The target is an Imm8 family immunity protein from Acinetobacter.

Target sequence: MKPVLKEIYSLEIDESLENYIPEEEDNFEIFVRLMIGFEDNDSADSYDITICTPKWIQARCDYENIILGKSLLIVCKYDYSMILNGIKDKIYHIQGSKWHDIAIQISRLAEWEYEGYH

Starting nanobody sequence: QVQLQESGGGLVQAGGSLRLSCAASGRGFEALSVGWFRQAPGKEREFVATIEPGDGRTYYTDSVKGRFTISRDNAKNTVYLQMNSLKPDDTAVYYCAAIFGSAFNVYSPNDYKYWGQGTQVTVSS

Structure prediction before any mutation:
Amino acid sequence: MKPVLKEIYSLEIDESLENYIPEEEDNFEIFVRLMIGFEDNDSADSYDITICTPKWIQARCDYENIILGKSLLIVCKYDYSMILNGIKDKIYHIQGSKWHDIAIQISRLAEWEYEGYH
Amino acid sequence: QVQLQESGGGLVQAGGSLRLSCAASGRGFEALSVGWFRQAPGKEREFVATIEPGDGRTYYTDSVKGRFTISRDNAKNTVYLQMNSLKPDDTAVYYCAAIFGSAFNVYSPNDYKYWGQGTQVTVSS
């Protein structure tokens, strides 16, 4: 069975990600929620990532000795189509026999809403 | 857009307790890291405590460990800072701060996007 990206949006932005224009296209950070489920099913889990640029990360290095990059998607500039297609490509190569197995693989890339629930 | 409002500050004797609240408006509270920073007159804003989303991992500055407890109530969109055994050195304006997901450096004010206006805590000897 294969995961399908059903929605992508930011909790921080009122407009769609397609219409969003950051103040600096190569220096931004945005929190993004991915809704991912099965092709034949309306249900989906949420998976959260931070999309950011090397310039934004570099500004943080002025304060840090070590930065752990968990659930980051690093892009060189804000380009909605490139971001959307890149995420779809990484998700569509994931396969498993059960949803939990697929969710674990996705959670290596993004923060799964049920991660840590046992 | 997230907005934060602190409450619960005041004047208290050394050894006393206060409970600060940080009420969040806007959507996605369950995905926020929420922390407390404090600033005494003439000093830089310093980290006090943060609670992460999800499993609720907590972080504390060394000087408050064992005395302060940070907690969250997702149903009320509120984070609390229970402050016990207060000392005069705890006197400061306390600010609530938040960011979606996890901060790169939990201890740095620069990693938090959203800030409240602050609530004064004064601990008299």
């Amino acid at each position: 069975m294969k995961p399908v990206l059903k929605e992508i949006y930011s909790l921080e932005i009122d407009e769609s990600l397609e219409n969003y224009i950051p103040e600096e296209e190569d220096n931004f950070e945005i929190f993004v929620r991915l809704m991912i489920g099965f092709e034949d099913n309306d249900s989906a889990d949420s998976y959260d990532i931070t999309i950011c640029t090397p310039k934004w990360i570099q500004a943080r290095c002025d304060y840090e000795n070590i930065i752990l990059g968990k659930s980051l998607l690093i892009v060189c500039k804000y380009d909605y189509s490139m971001i959307l297609n890149g995420i779809k490509d990484k998700i569509y190569h994931i396969q498993g026999s059960k949803w939990h197995d697929i969710a674990i693989q996705i959670s290596r890339l993004a923060e799964w809403e049920y991660e840590g629930y046992h | 857009q997230v907005q934060l409002q602190e409450s619960g500050g005041g004047l208290v004797q050394a050894g006393g307790s206060l409970r600060l609240s940080c009420a969040a408006s806007g959507r996605g509270f369950e995905a926020l890291s929420v922390g407390w920073f404090r600033q005494a007159p003439g000093k830089e804003r310093e980290f006090v405590a943060t609670i992460e989303p999800g499993d609720g991992r907590t972080y504390y500055t060394d000087s408050v460990k064992g005395r302060f407890t940070i907690s969250r109530d997702n149903a009320k969109n509120t984070v609390y800072l229970q402050m016990n055994s207060l000392k005069p050195d705890d006197t400061a304006v306390y600010y609530c701060a938040a960011i979606f997901g996890s901060a790169f450096n939990v201890y740095s004010p620069n990693d938090y996007k959203y800030w409240g206006q602050g609530t004064q805590v004064t601990v008299s000897s």

All structures and binding outcomes here are computed predictions, not measurements.

Round 1 makes R27L/F104Y/N105M. In the binder's CDR1, R27 touches target L11 and hydrogen-bonds to the nearby backbone. In CDR3, F104 lies against target W56, R60, I67 and L72, and N105 hydrogen-bonds to target E64. The variant is predicted to bind worse, so the starting sequence remains the working design. The binder moves, L27 only grazes L11, Y104 finds no lasting partner, and M105 meets target L68. The added hydroxyl may suit the largely hydrophobic patch poorly.

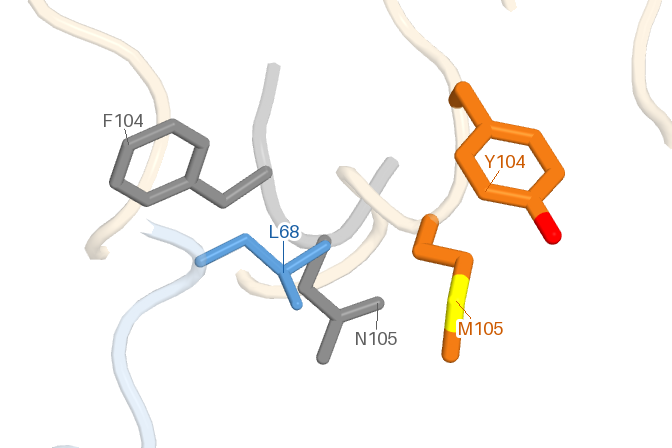
F104Y/N105M near target L68, with the old binder overlaid on the new pose, old side chains in gray, new ones in orange and target residues in blue. Only one of the repeated predictions is pictured each time, with dashes for its possible hydrogen bonds; a bond that most other predictions lack is treated as absent in the text.

Round 2, R27I/F100S/N105Y, replaces the same two hydrogen-bonding residues along with CDR3's F100, which rests against target L11, E12 and F31. Computed binding goes down sharply. The binder cannot be placed reliably, so contacts offer no explanation, though losing the ring at 100 is a plausible cause.

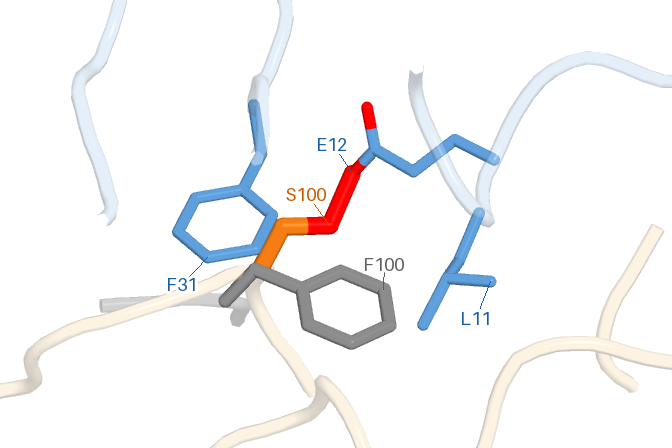
F100S with target L11, E12 and F31.

Round 3 tries A31Y/F104I, where binder A31 touches target F31 and F104 covers the hydrophobic patch. The predicted effect is strongly negative, again without a dependable pose. Tyrosine may be too large for alanine's place, or isoleucine's branch near the backbone may fit badly.

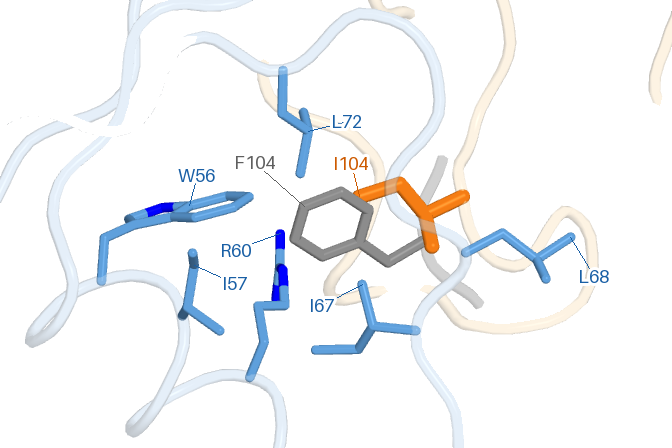
F104I with target W56, I57, R60, I67, L68 and L72.

Round 4 brings F100Y/D111N. Binder F100 sits against target L11, E12 and F31, while D111 forms a salt bridge with target R60 but lies near the like-charged E64. Computed binding is about level, and neither change is kept. Y100 retains the ring's contacts, and N111 hydrogen-bonds to both R60 and E64, perhaps trading lost attraction for relieved repulsion.

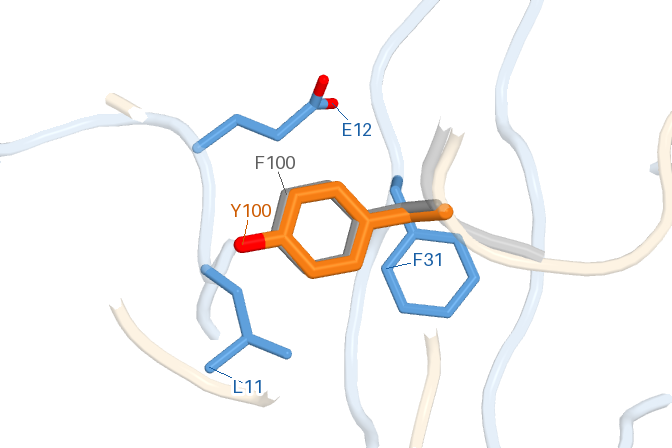
F100Y beside target L11, E12 and F31.

Round 5, F100Y/F104L, alters the rings facing target F31 and the hydrophobic patch, respectively. The pair is predicted to strengthen binding and enters the working design. Y100 keeps the same partners, while L104 touches target W56, I57, I67 and L72. Binder N105 loses target E64, and D111 loses its salt bridge. Since F100Y was also part of a neutral round, the likelier source of the gain is leucine's fit among the nonpolar side chains, although it is not tested alone.

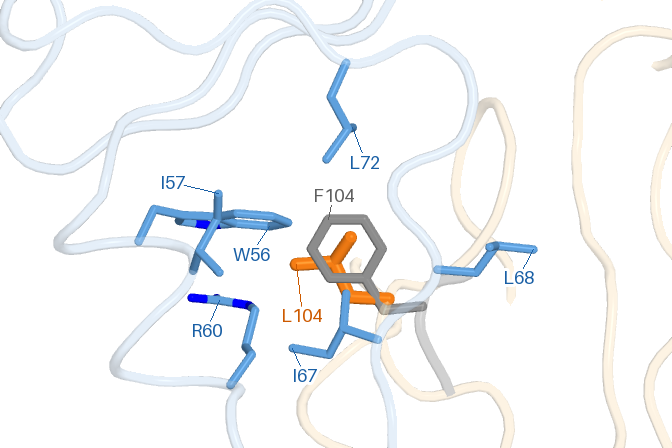
F104L among target W56, I57, R60, I67, L68 and L72.

Round 6 introduces V34I/G54R/D111N. Binder V34 in CDR1 and G54 in CDR2 have no stable partners, and D111 leans on target R60. The modelled interaction gets stronger, and all three changes carry forward. R54 forms a salt bridge with target D48, despite the positive target R33 nearby. I34 stays out of contact, N111 skims target W56 and R60, and binder N105 and N110 gain hydrogen bonds around target A59 and R60. The new charge pair plausibly helps by anchoring CDR2.

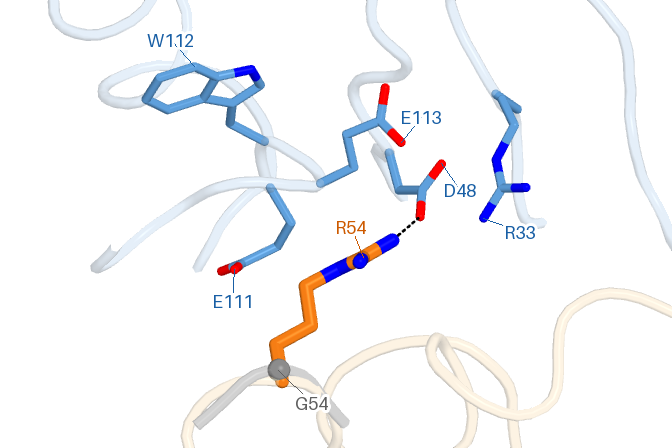
G54R with target R33, D48, E111, W112 and E113.

Round 7 makes E30D/Y100T. Binder E30 in CDR1 pairs with target R33, and Y100 spans target L11, E12 and F31. This design is predicted to bind far worse. D30 keeps the salt bridge, and T100 touches F31 and hydrogen-bonds to E12, but it no longer reaches L11 and the binder repositions. As with serine earlier, a small polar side chain probably cannot cover this surface as a ring does.

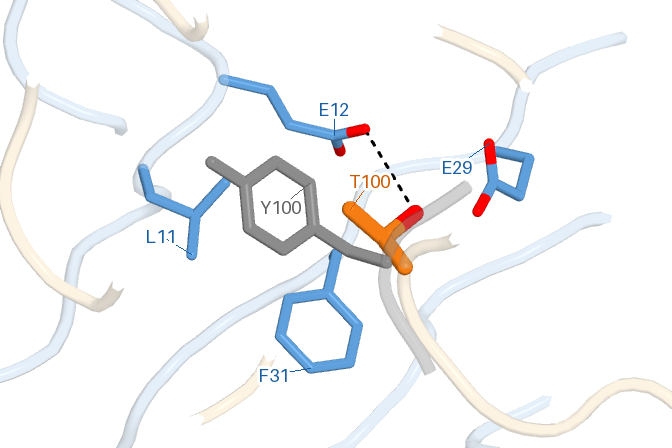
Y100T with target L11, E12, E29 and F31.

Round 8 tests D55Q/Y107N/K113R. Binder D55 has no consistent contact, while in CDR3 Y107 lies against target N65 and K113 bridges target E12 and E29. The changes are predicted to weaken binding. Q55 remains unengaged, N107 hydrogen-bonds to N65, and R113 keeps both salt bridges but lacks lysine's hydrogen bond to the E29 backbone. Losing that bond or tyrosine's broad surface could be responsible.

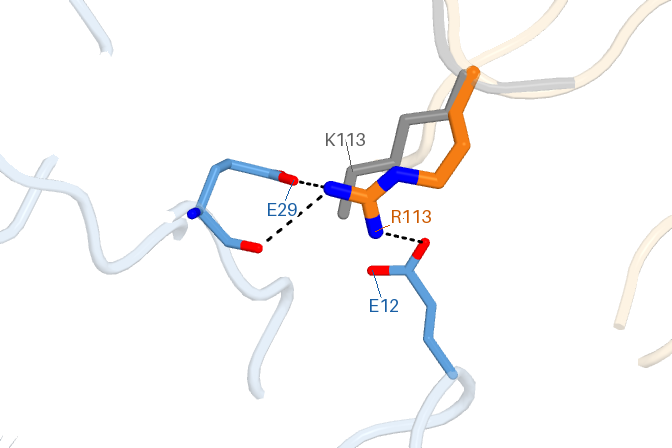
K113R with target E12 and E29.

Round 9 applies P53A/R57N/S102H/A103P across CDR2 and CDR3. Of the old residues, only S102 reaches the target, brushing K70. Computed binding goes up, and this becomes the working design. H102 lies against target K70 and E111 and hydrogen-bonds to the latter. A53 and N57 lightly touch target E111 and K70, respectively, while P103 has no regular partner. Histidine's polar ring seems well matched to these charged neighbours, but removing one proline and adding another may also reshape the loops.

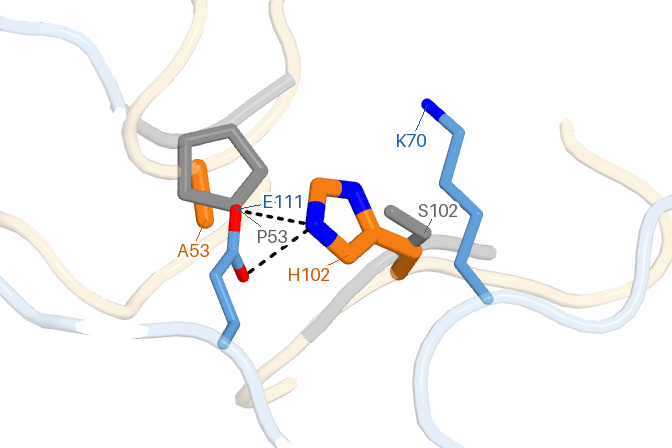
S102H/P53A with target K70 and E111.

Round 10, N105H/Y114N, replaces CDR3 residues that hydrogen-bond to target D62 and E12, respectively. The predicted effect is neutral, and the working design stands. H105 bonds to the backbone of target R60 and touches N65 and I67, while N114 disengages. Either gains offset losses or the original bonds contribute little.

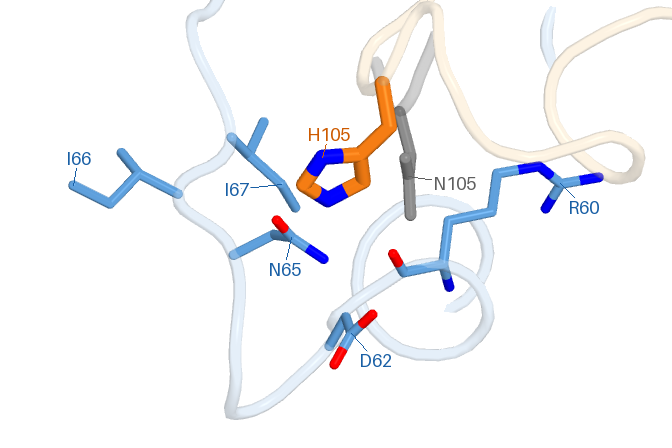
N105H with target R60, D62, N65, I66 and I67.

Round 11 makes R27N/L104Y, where binder R27 touches target L11 and L104 now meets target I57, R60, I67 and L72. The modelled interaction gets much weaker. N27 hardly reaches L11, and Y104 contacts target W56, R60 and I67 but not I57 or L72. Binder D55 and H102 also lose contacts with target K70. As in round 1, tyrosine looks ill suited to the patch, though both rounds also remove R27.

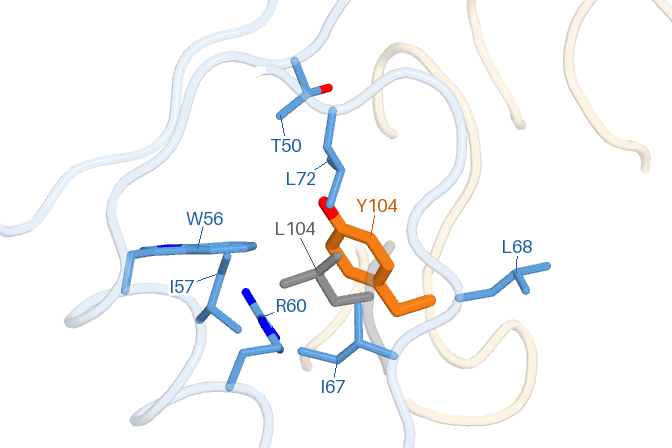
L104Y with target residues including W56, I57, R60, I67 and L72.

Round 12 tries D55E/G101E/K113R. Binder D55 now pairs with target K70, G101 in CDR3 grazes target F31, and K113 holds target E12 and E29. Computed binding drops steeply, and no reliable pose emerges to show why. One possibility is that glutamate at 101 adds bulk and charge where the loop needs glycine.

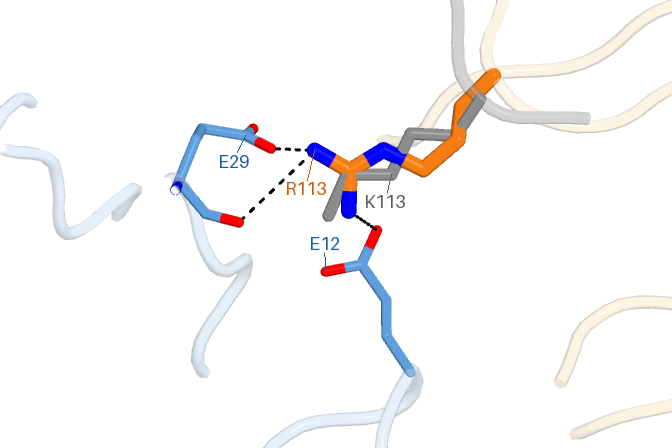
K113R beside target E12 and E29.

Round 13 is R27K/I99S/G101E. Binder R27 rests on target L11, while I99 and G101 lightly touch target E29 and F31, respectively. These changes are predicted to weaken binding greatly. K27 retains L11, and S99 falls out of contact. E101 presses against target F31 and E111, its charge close to target D48 and E111, and binder R54 loses contact with target E111 and E113. Repulsion from this acidic area would fit both rounds containing G101E.

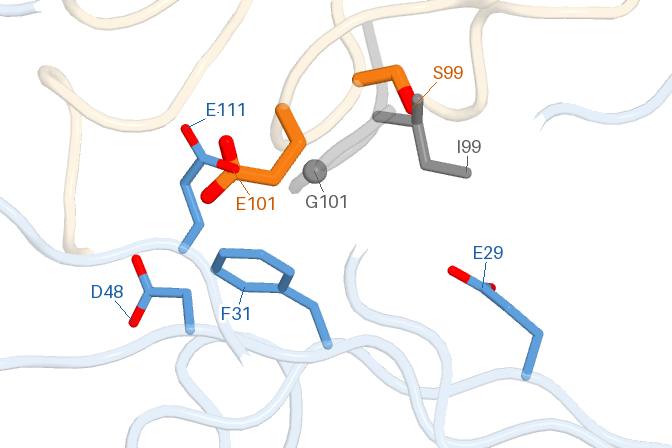
G101E/I99S with target E29, F31, D48 and E111.

Round 14, H102R/L104F, changes the histidine against target K70 and E111 and the leucine in the hydrophobic patch. The predicted effect is negative. R102 forms a salt bridge with E111 but brings positive charge near K70, which loses its pairing with binder D55. F104 regains its original partners and misses target I57. Repulsion, a poorer fit at 104, or both could explain the decline.

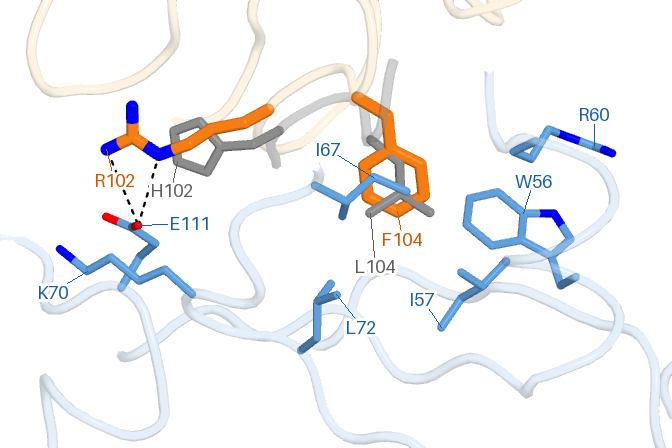
L104F/H102R with target W56, I57, R60, I67, K70, L72 and E111.

Round 15 makes E52Q/I99L/L104K. Binder E52 in CDR2 pairs with target K70, I99 skims target E29, and L104 occupies the hydrophobic patch. The variant is predicted to bind much worse. The binder settles differently, with Q52 just reaching target R60 and E64, L99 unengaged, and K104 against target W56 and A59. Both salt bridges to K70 disappear. Putting a charge into a nonpolar site while neutralizing E52 probably disturbs two anchors together.

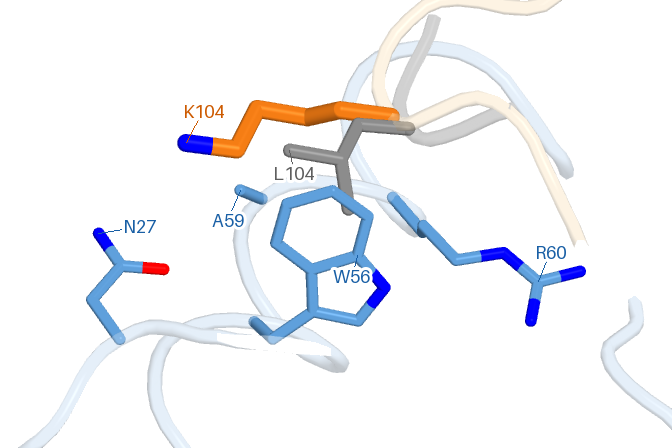
L104K with target N27, W56, A59 and R60, the old binder overlaid on the new pose.

The best design overall comes from round 9. It carries V34I/P53A/G54R/R57N/F100Y/S102H/A103P/F104L/D111N and is predicted to bind far better than the start, with a confidently modelled interface.

Final sequence: QVQLQESGGGLVQAGGSLRLSCAASGRGFEALSIGWFRQAPGKEREFVATIEARDGNTYYTDSVKGRFTISRDNAKNTVYLQMNSLKPDDTAVYYCAAIYGHPLNVYSPNNYKYWGQGTQVTVSS

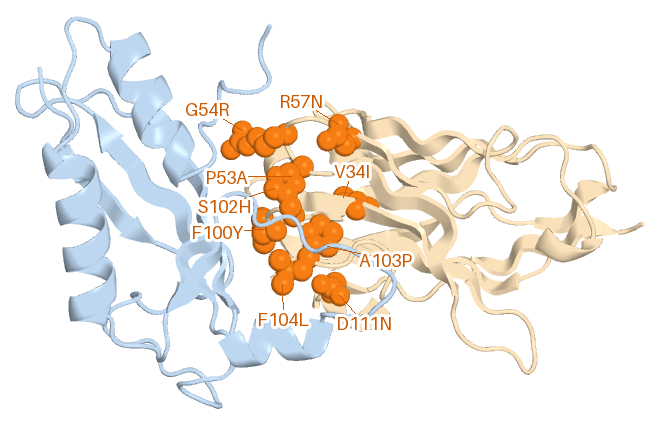
The whole final complex, with the target in pale blue, the binder in pale orange and side chains that differ from the start as orange spheres.

The predictions favor a binder with leucine at 104 for the target patch around I57, I67 and L72, an aromatic ring at 100 over target L11, E12 and F31, and histidine at 102 beside target K70 and E111. Around these, they favor complementary charges: binder R54 with target D48, binder E52 and D55 with target K70, binder E30 with target R33, and binder K113 with target E12 and E29. They disfavor small polar residues at binder position 100, glutamate at 101, arginine at 102, and tyrosine, isoleucine or lysine at 104. Every variant replacing binder R27 or K113 is also predicted to bind worse. Because all changes come in groups, each single-position preference remains an inference.